Designing a minibinder against the Piscirickettsia zinc uptake regulation protein

The target was the zinc uptake regulation protein of Piscirickettsia, and the site was a patch of helices bordered by strands.

Target sequence: MNTKSQQYQTGSLRHYACPKEHHQHSLTELLANVSHICLEKGLRLTQVRKQVLTLIWQAQSPIGAYALLEALQHYQANAKPPTIYRALDFLLDHQFIHRINSLNAYIACAHPEHTHSAYFFICKHCNSSFEISHFALDQAIEQAVQNFGCKVEDKMIEVTGLCKACTLKPDSKPSR

Starting binder, 74 residues: SDEESRERIAYKIRRMARIFGLEEAAEYYLERLARGELPAMERAYRDGVARGASEEEIADALWEAFEEELRRFQ

The predicted pose of the binder on its target:
Amino acid sequence: MNTKSQQYQTGSLRHYACPKEHHQHSLTELLANVSHICLEKGLRLTQVRKQVLTLIWQAQSPIGAYALLEALQHYQANAKPPTIYRALDFLLDHQFIHRINSLNAYIACAHPEHTHSAYFFICKHCNSSFEISHFALDQAIEQAVQNFGCKVEDKMIEVTGLCKACTLKPDSKPSR
Amino acid sequence: SDEESRERIAYKIRRMARIFGLEEAAEYYLERLARGELPAMERAYRDGVARGASEEEIADALWEAFEEELRRFQ
Repeated sequence: MNTKSQQYQTGSLRHYACPKEHHQHSLTELLANVSHICLEKGLRLTQVRKQVLTLIWQAQSPIGAYALLEALQHYQANAKPPTIYRALDFLLDHQFIHRINSLNAYIACAHPEHTHSAYFFICKHCNSSFEISHFALDQAIEQAVQNFGCKVEDKMIEVTGLCKACTLKPDSKPSR
Repeated sequence: SDEESRERIAYKIRRMARIFGLEEAAEYYLERLARGELPAMERAYRDGVARGASEEEIADALWEAFEEELRRFQ
């Protein structure tokens, strides 16, 4: 039973938002992966860039640029909007974070070494967000685009609904 | 040329505005730029290029001009 559950979750759906109790371990692995990628590509992962990425990961939900600036000011009292803009621009350019367009907010990429796909589930109630992927979804998009003779260069799909926790709440009961 | 400068200003403003979720305000501002109604911003861009300012320094100056314009509508 546990093996089937693990296969089902691993093969069909990926969750990039970690539970609070396990955040520190996942953050350490993310920073190590990002540092390694930066070294291989000759990029500078400055202290500010690292701190902003850390703040995005620790938010546990999508976080906007002005909220990040406020959070960063606890570590650098004189941080200004250009400080955040430059950090976010770098992190986006190298796909270490993703932008959730409908929320004007950012989420850390849990697997920066693998993906260019950006499919997200977003809970309308609590804003819990996680990256989803499935080989059949990738194939369906590719096939649909090919029917028009077009090339796919980038994808961004946002799926909204209620997460499991919000679906189970008493106050979310459906109308009859 | 003036069209080339406006195009580069527009690119920088759109990119920065996207970061802050200000895309609609930016397009209004950029329509004014395209009509030549923001000569101070065009001068700031040209002056930065002429003195050899970095792309970051130019972007910072353009962002400050954009933020000042946003405050004037509040």

On the target, Ala65, Tyr66, Pro81, Pro82, Tyr85 and Leu88 formed a largely nonpolar surface, flanked by charged Arg86, Asp89, Asp93 and Arg99. The binder met it mainly through helices 1 and 4. All structures and outcomes described here came from computation, and none was measured experimentally. Each variant was built on and compared with the current lead, initially the starting binder.

The first variant, R15V with F20V, was predicted to be strongly deleterious. In binder helix 1, Arg15 had formed salt bridges with target Asp89 and Asp93, while Phe20 had rested against target Ala65, Tyr66, Pro81 and Tyr85. Valine offers neither the charge nor the broad ring, but the variant could not be placed reliably, and the two losses could not be separated.

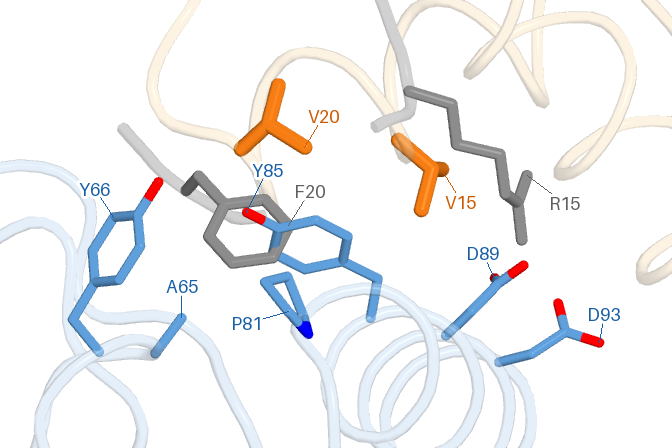
R15V and F20V near target Tyr66, Tyr85, Asp89 and Asp93, with old side chains gray, new ones orange and target residues blue. In every panel, a dashed line is a polar contact in that particular model; the description keeps to bonds found in a majority of the models.

D60W, in helix 4, was expected to give a weaker binder. Asp60 had touched target Pro82 and paired with target Arg86. Tryptophan gave up that charge pairing, and without a dependable model of the complex there was no telling what its ring did in this background.

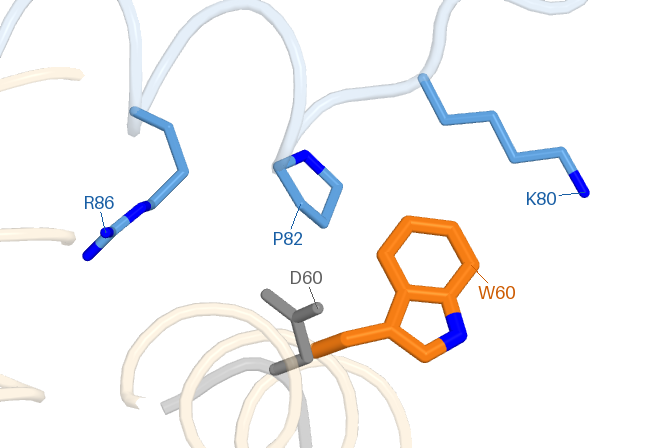
D60W beside target Lys80, Pro82 and Arg86.

The prediction for F20Y was deleterious. The swap added only a hydroxyl to the binder's ring, yet left the binding mode uncertain. A polar group is costly to bury without a partner, which may have been the difficulty near target Ala65 and Pro81.

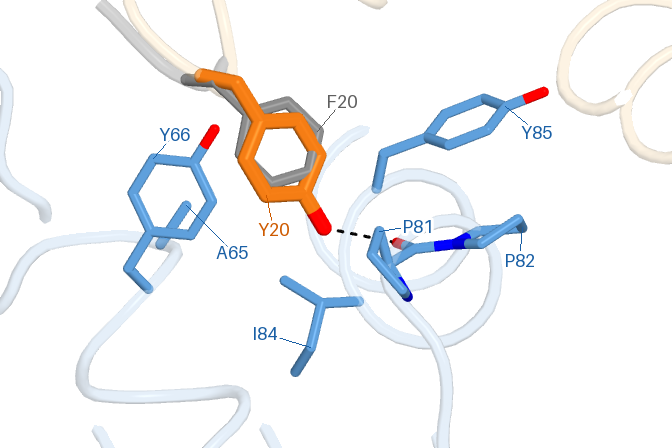
F20Y among target Ala65, Tyr66, Pro81 and Tyr85.

With R15Y, the design was expected to bind much more weakly. Tyrosine could not reproduce the salt bridges to target Asp89 and Asp93, and its rigid bulk may have fitted poorly there, although no trustworthy structure emerged to show this.

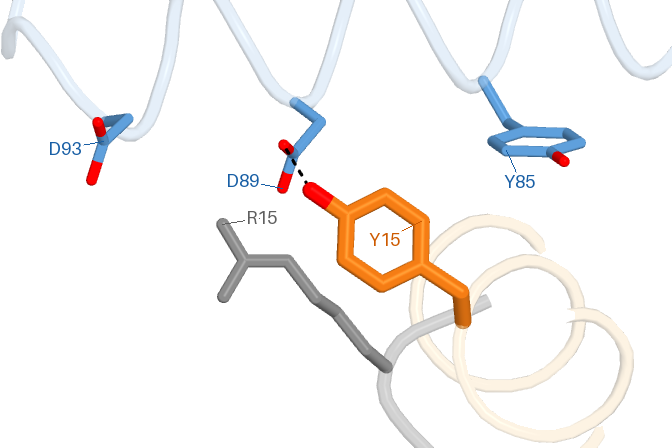
R15Y near target Tyr85, Asp89 and Asp93.

R18V together with E67A was predicted to be deleterious. Binder Arg18, in helix 1, had lain against target Arg99, with a backbone hydrogen bond to it and another hydrogen bond to target Asn101. Binder Glu67, in helix 4, had only grazed target Pro81. The shorter side chains probably covered less of the site, but their positions remained unresolved.

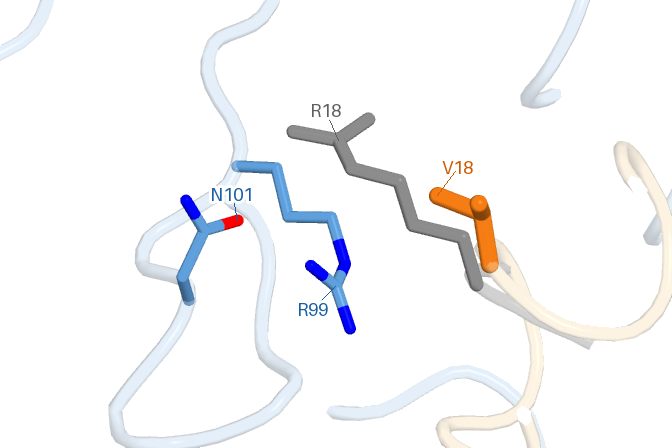
R18V beside target Arg99 and Asn101.

Pairing R15N with I19M gave a design expected to be a weaker binder. Ile19 had nestled against target Tyr85 and Leu88 and made a backbone hydrogen bond to target Tyr106. Flexible methionine may fill that space less well than branched isoleucine, though binder Arg15 changed too and the modelled complex was unreliable.

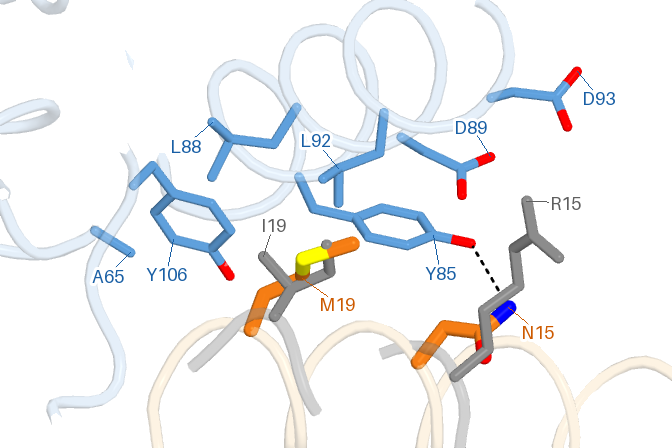
R15N and I19M with target Tyr85, Leu88, Asp89, Asp93 and Tyr106.

The combination of R15V and R18S was predicted to be deleterious. Two long binder arginines, which had reached target Asp89, Asp93, Arg99 and Asn101 between them, became short residues less inclined to form a helix. Lost reach or a less stable helix could have mattered, but no clear binding mode was found.

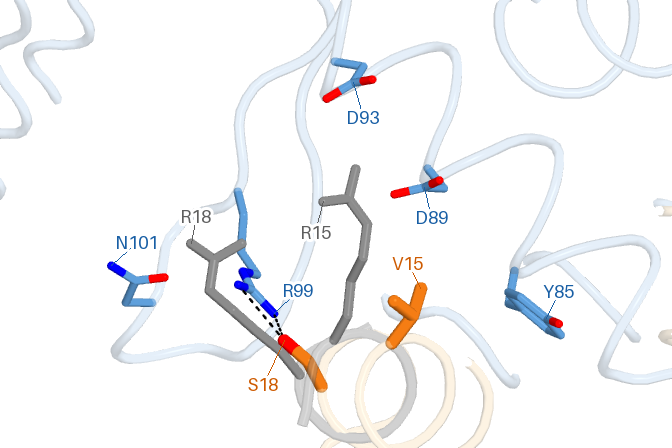
R15V and R18S facing target Asp89, Asp93, Arg99 and Asn101.

L38E was predicted to be beneficial, and this variant became the current lead. The position lay in a binder loop, where neither leucine nor glutamate kept any lasting contact with the target. Glutamate generally suits an exposed loop, but the interface itself offered no explanation.

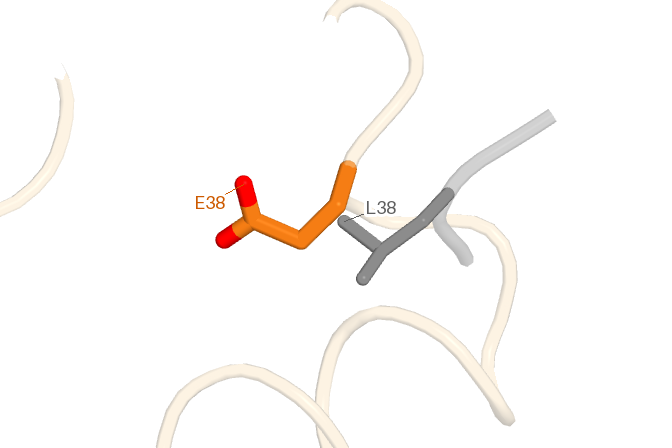
L38E, with no target residue close enough to be drawn.

On this lead, D60E was expected to weaken binding. Like aspartate, the binder's glutamate touched target Pro82 and formed a salt bridge with target Arg86. The contacts therefore did not explain the difference, though a longer, more mobile side chain may cost more to hold in place.

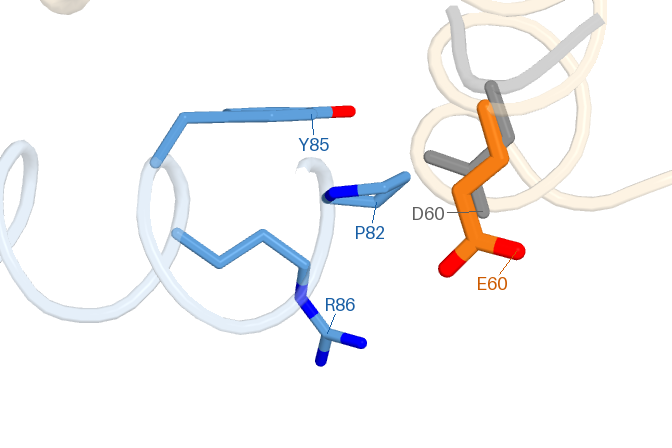
D60E beside target Pro82, Tyr85 and Arg86.

R15N alone was predicted to be neutral, and the current lead kept its arginine. Asparagine lost the salt bridges to target Asp89 and Asp93 and made no persistent contact instead. Those bridges thus seemed dispensable, at least here, suggesting that tyrosine had fared badly for some reason beyond lost charge.

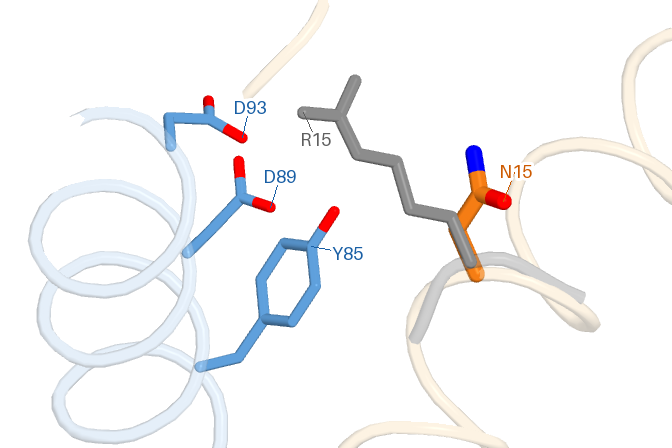
R15N near target Tyr85, Asp89 and Asp93.

A variant carrying R15L and R18M was expected to be a much weaker binder. Both binder arginines became nonpolar, and no convincing complex resulted. Leucine may have been a poor neighbour for target Asp89 and Asp93, and methionine lacks arginine's means of hydrogen bonding to target Asn101, but neither swap was tested alone.

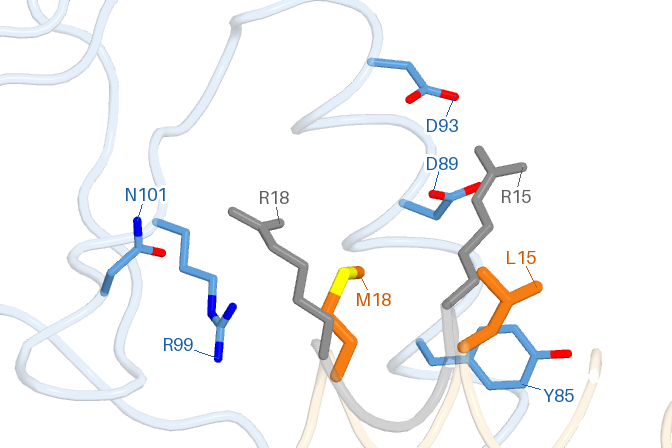
R15L and R18M with target Asp89, Asp93, Arg99 and Asn101.

For F20Y with E67M, the prediction was strongly deleterious. In the current lead, Glu67 hydrogen bonded to target Tyr66, a role that methionine fills poorly. This may have compounded the cost of the extra hydroxyl at binder position 20, though the variant's orientation was uncertain.

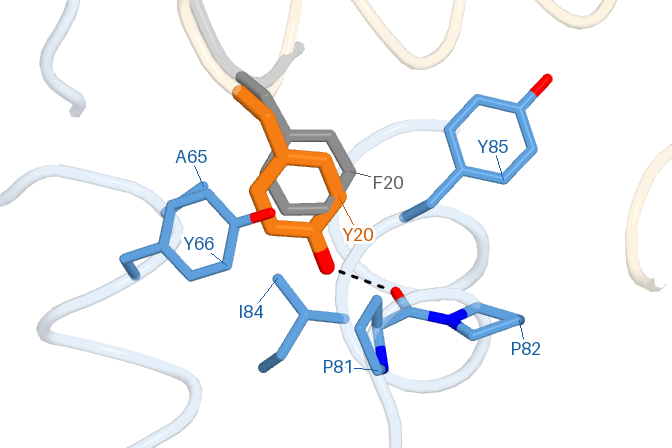
F20Y with target Ala65, Tyr66, Pro81, Ile84 and Tyr85.

I19K plus E67Y was expected to bind far more weakly. Lysine brought a charge to the binder position that had leaned on target Tyr85 and Leu88, while tyrosine replaced the glutamate bonded to target Tyr66. Burying that charge was a plausible penalty, but with two swaps and no reliable placement it remained an inference.

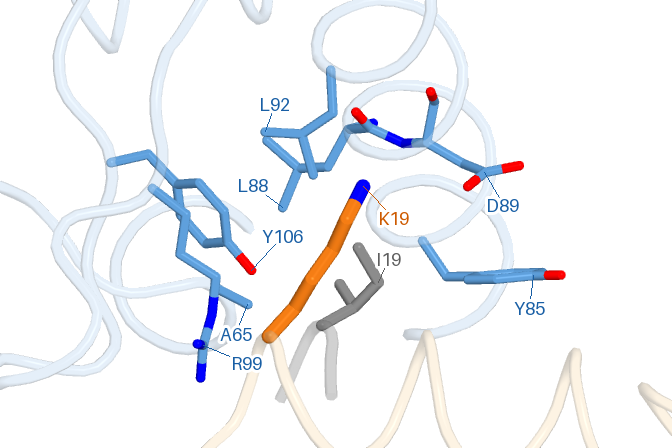
I19K laid onto the earlier design's pose, near target Tyr85, Leu88 and Tyr106.

R18W with E56D was predicted to be beneficial, and both swaps joined L38E in the current lead. Binder Trp18 kept the packing and backbone hydrogen bond with target Arg99, lost the bond to target Asn101 and reached target Leu92. It also ended a close approach between two positive charges, and binder Ile19 gained contact with target Asp89. In helix 4, binder Asp56 touched target Arg86 as glutamate had. The contacts changed mostly around position 18, but the gain belonged to the pair.

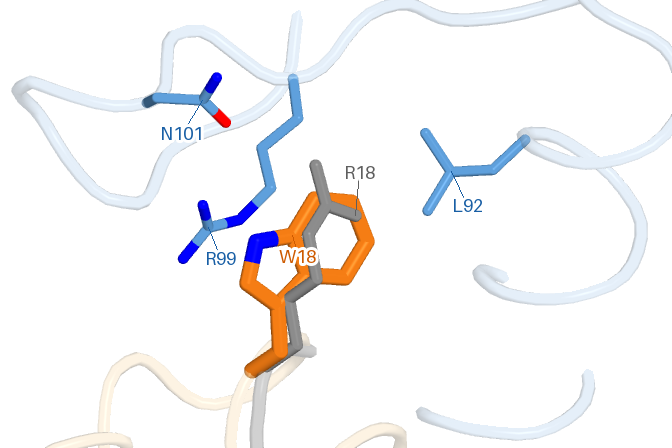
R18W beside target Leu92, Arg99 and Asn101.

W18Q was expected to produce a much weaker binder. Glutamine retained the backbone hydrogen bond to target Arg99 but no longer lay against that residue or target Leu92, and binder Ile19 lost its contact with target Asp89. Since glutamine is also uncharged, relief of repulsion was apparently not enough, and the broad indole ring seemed to matter.

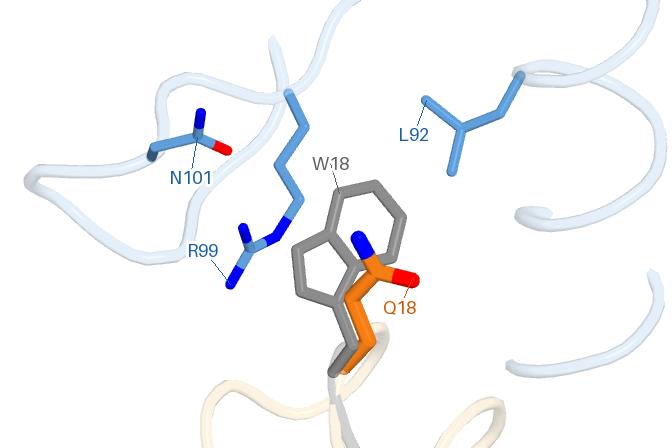
W18Q beside target Leu92, Arg99 and Asn101.

G21K, in the loop after binder helix 1, was predicted to be deleterious. Glycine had only brushed target Arg99 and Asn104, whereas lysine settled against Asn104. Binder Glu67 gained a hydrogen bond to target Tyr66, while binder Asp56 lost touch with target Arg86. These changes did not clearly account for the result; the turn may have needed glycine's backbone freedom.

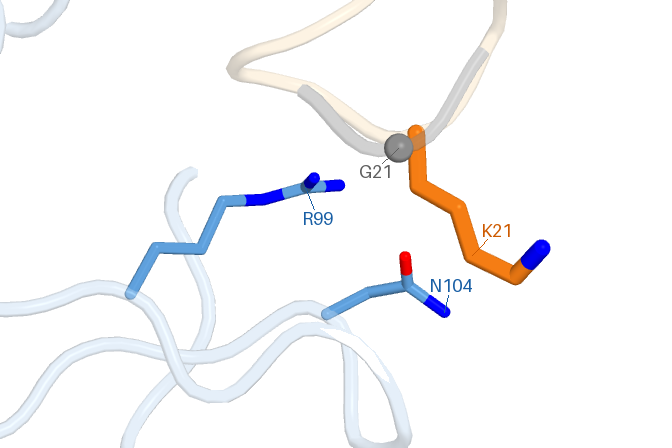
G21K near target Arg99 and Asn104.

D60W, tried again on the current lead, was expected to give a stronger binder and was kept. Tryptophan gave up the salt bridge to target Arg86 and spread across target Pro81, Pro82 and Tyr85, whose rings make good partners for an indole. Binder Arg15 gained contact with target Tyr85, binder Phe20 reached target Ile84, and binder Trp63 hydrogen bonded to target Tyr66. Binder Ile19 and Asp56 lost their contacts with target Asp89 and Arg86, respectively. The same swap had been predicted to be deleterious in the starting binder, so its value apparently depended on one or more of the intervening swaps.

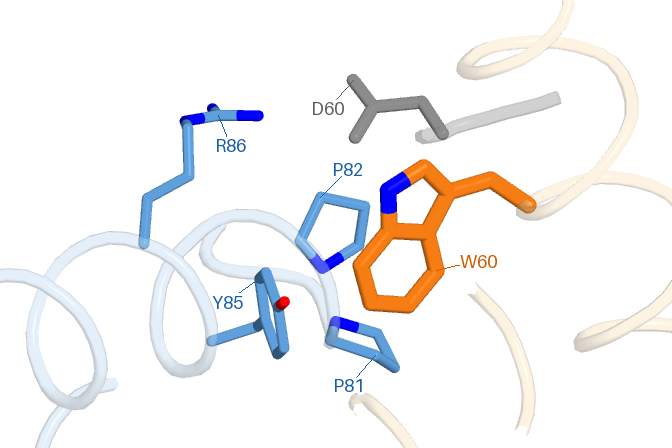
D60W with target Pro81, Pro82, Tyr85 and Arg86.

That variant was the best overall. It carried R18W, L38E, E56D and D60W, had a confidently modelled interface, and was expected to be a far stronger binder than the starting design.

Final sequence: SDEESRERIAYKIRRMAWIFGLEEAAEYYLERLARGEEPAMERAYRDGVARGASEDEIAWALWEAFEEELRRFQ

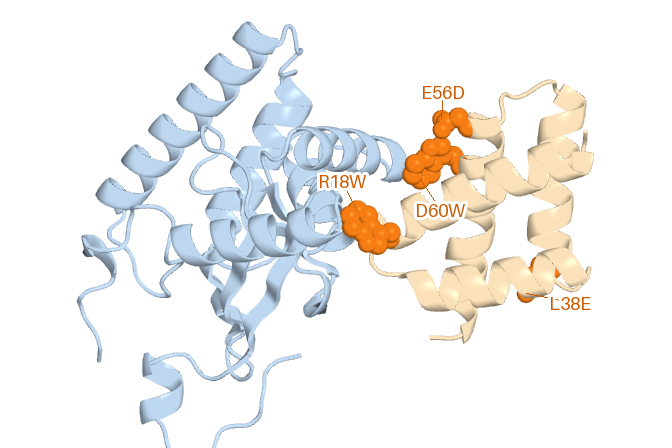
The final complex, with the target pale blue, the binder pale orange and the side chains that differ from the start as orange spheres.

The predictions favored a nonpolar row on binder helix 1: tryptophan at 18 against target Leu92 and Arg99, isoleucine at 19 against target Tyr85 and Leu88, and phenylalanine at 20 among target Ala65, Tyr66, Pro81, Ile84 and Tyr85. With the other retained swaps present, they also favored tryptophan at binder position 60 over the target's two prolines. Around this core, binder Met16 met target Tyr85, binder Glu23 paired with target Arg99, and binder Leu22, Trp63 and Glu67 engaged target Tyr66.

Binder position 15 accepted polar arginine or asparagine, and position 21 did better as glycine than as lysine. The predictions argued against tyrosine at 15 or 20, glutamine at 18 and glutamate at 60. Less certainly, because the evidence came from paired swaps, they also discouraged aliphatic residues at 15, small ones at 18 or 20, a charge at 19 and replacing Glu67.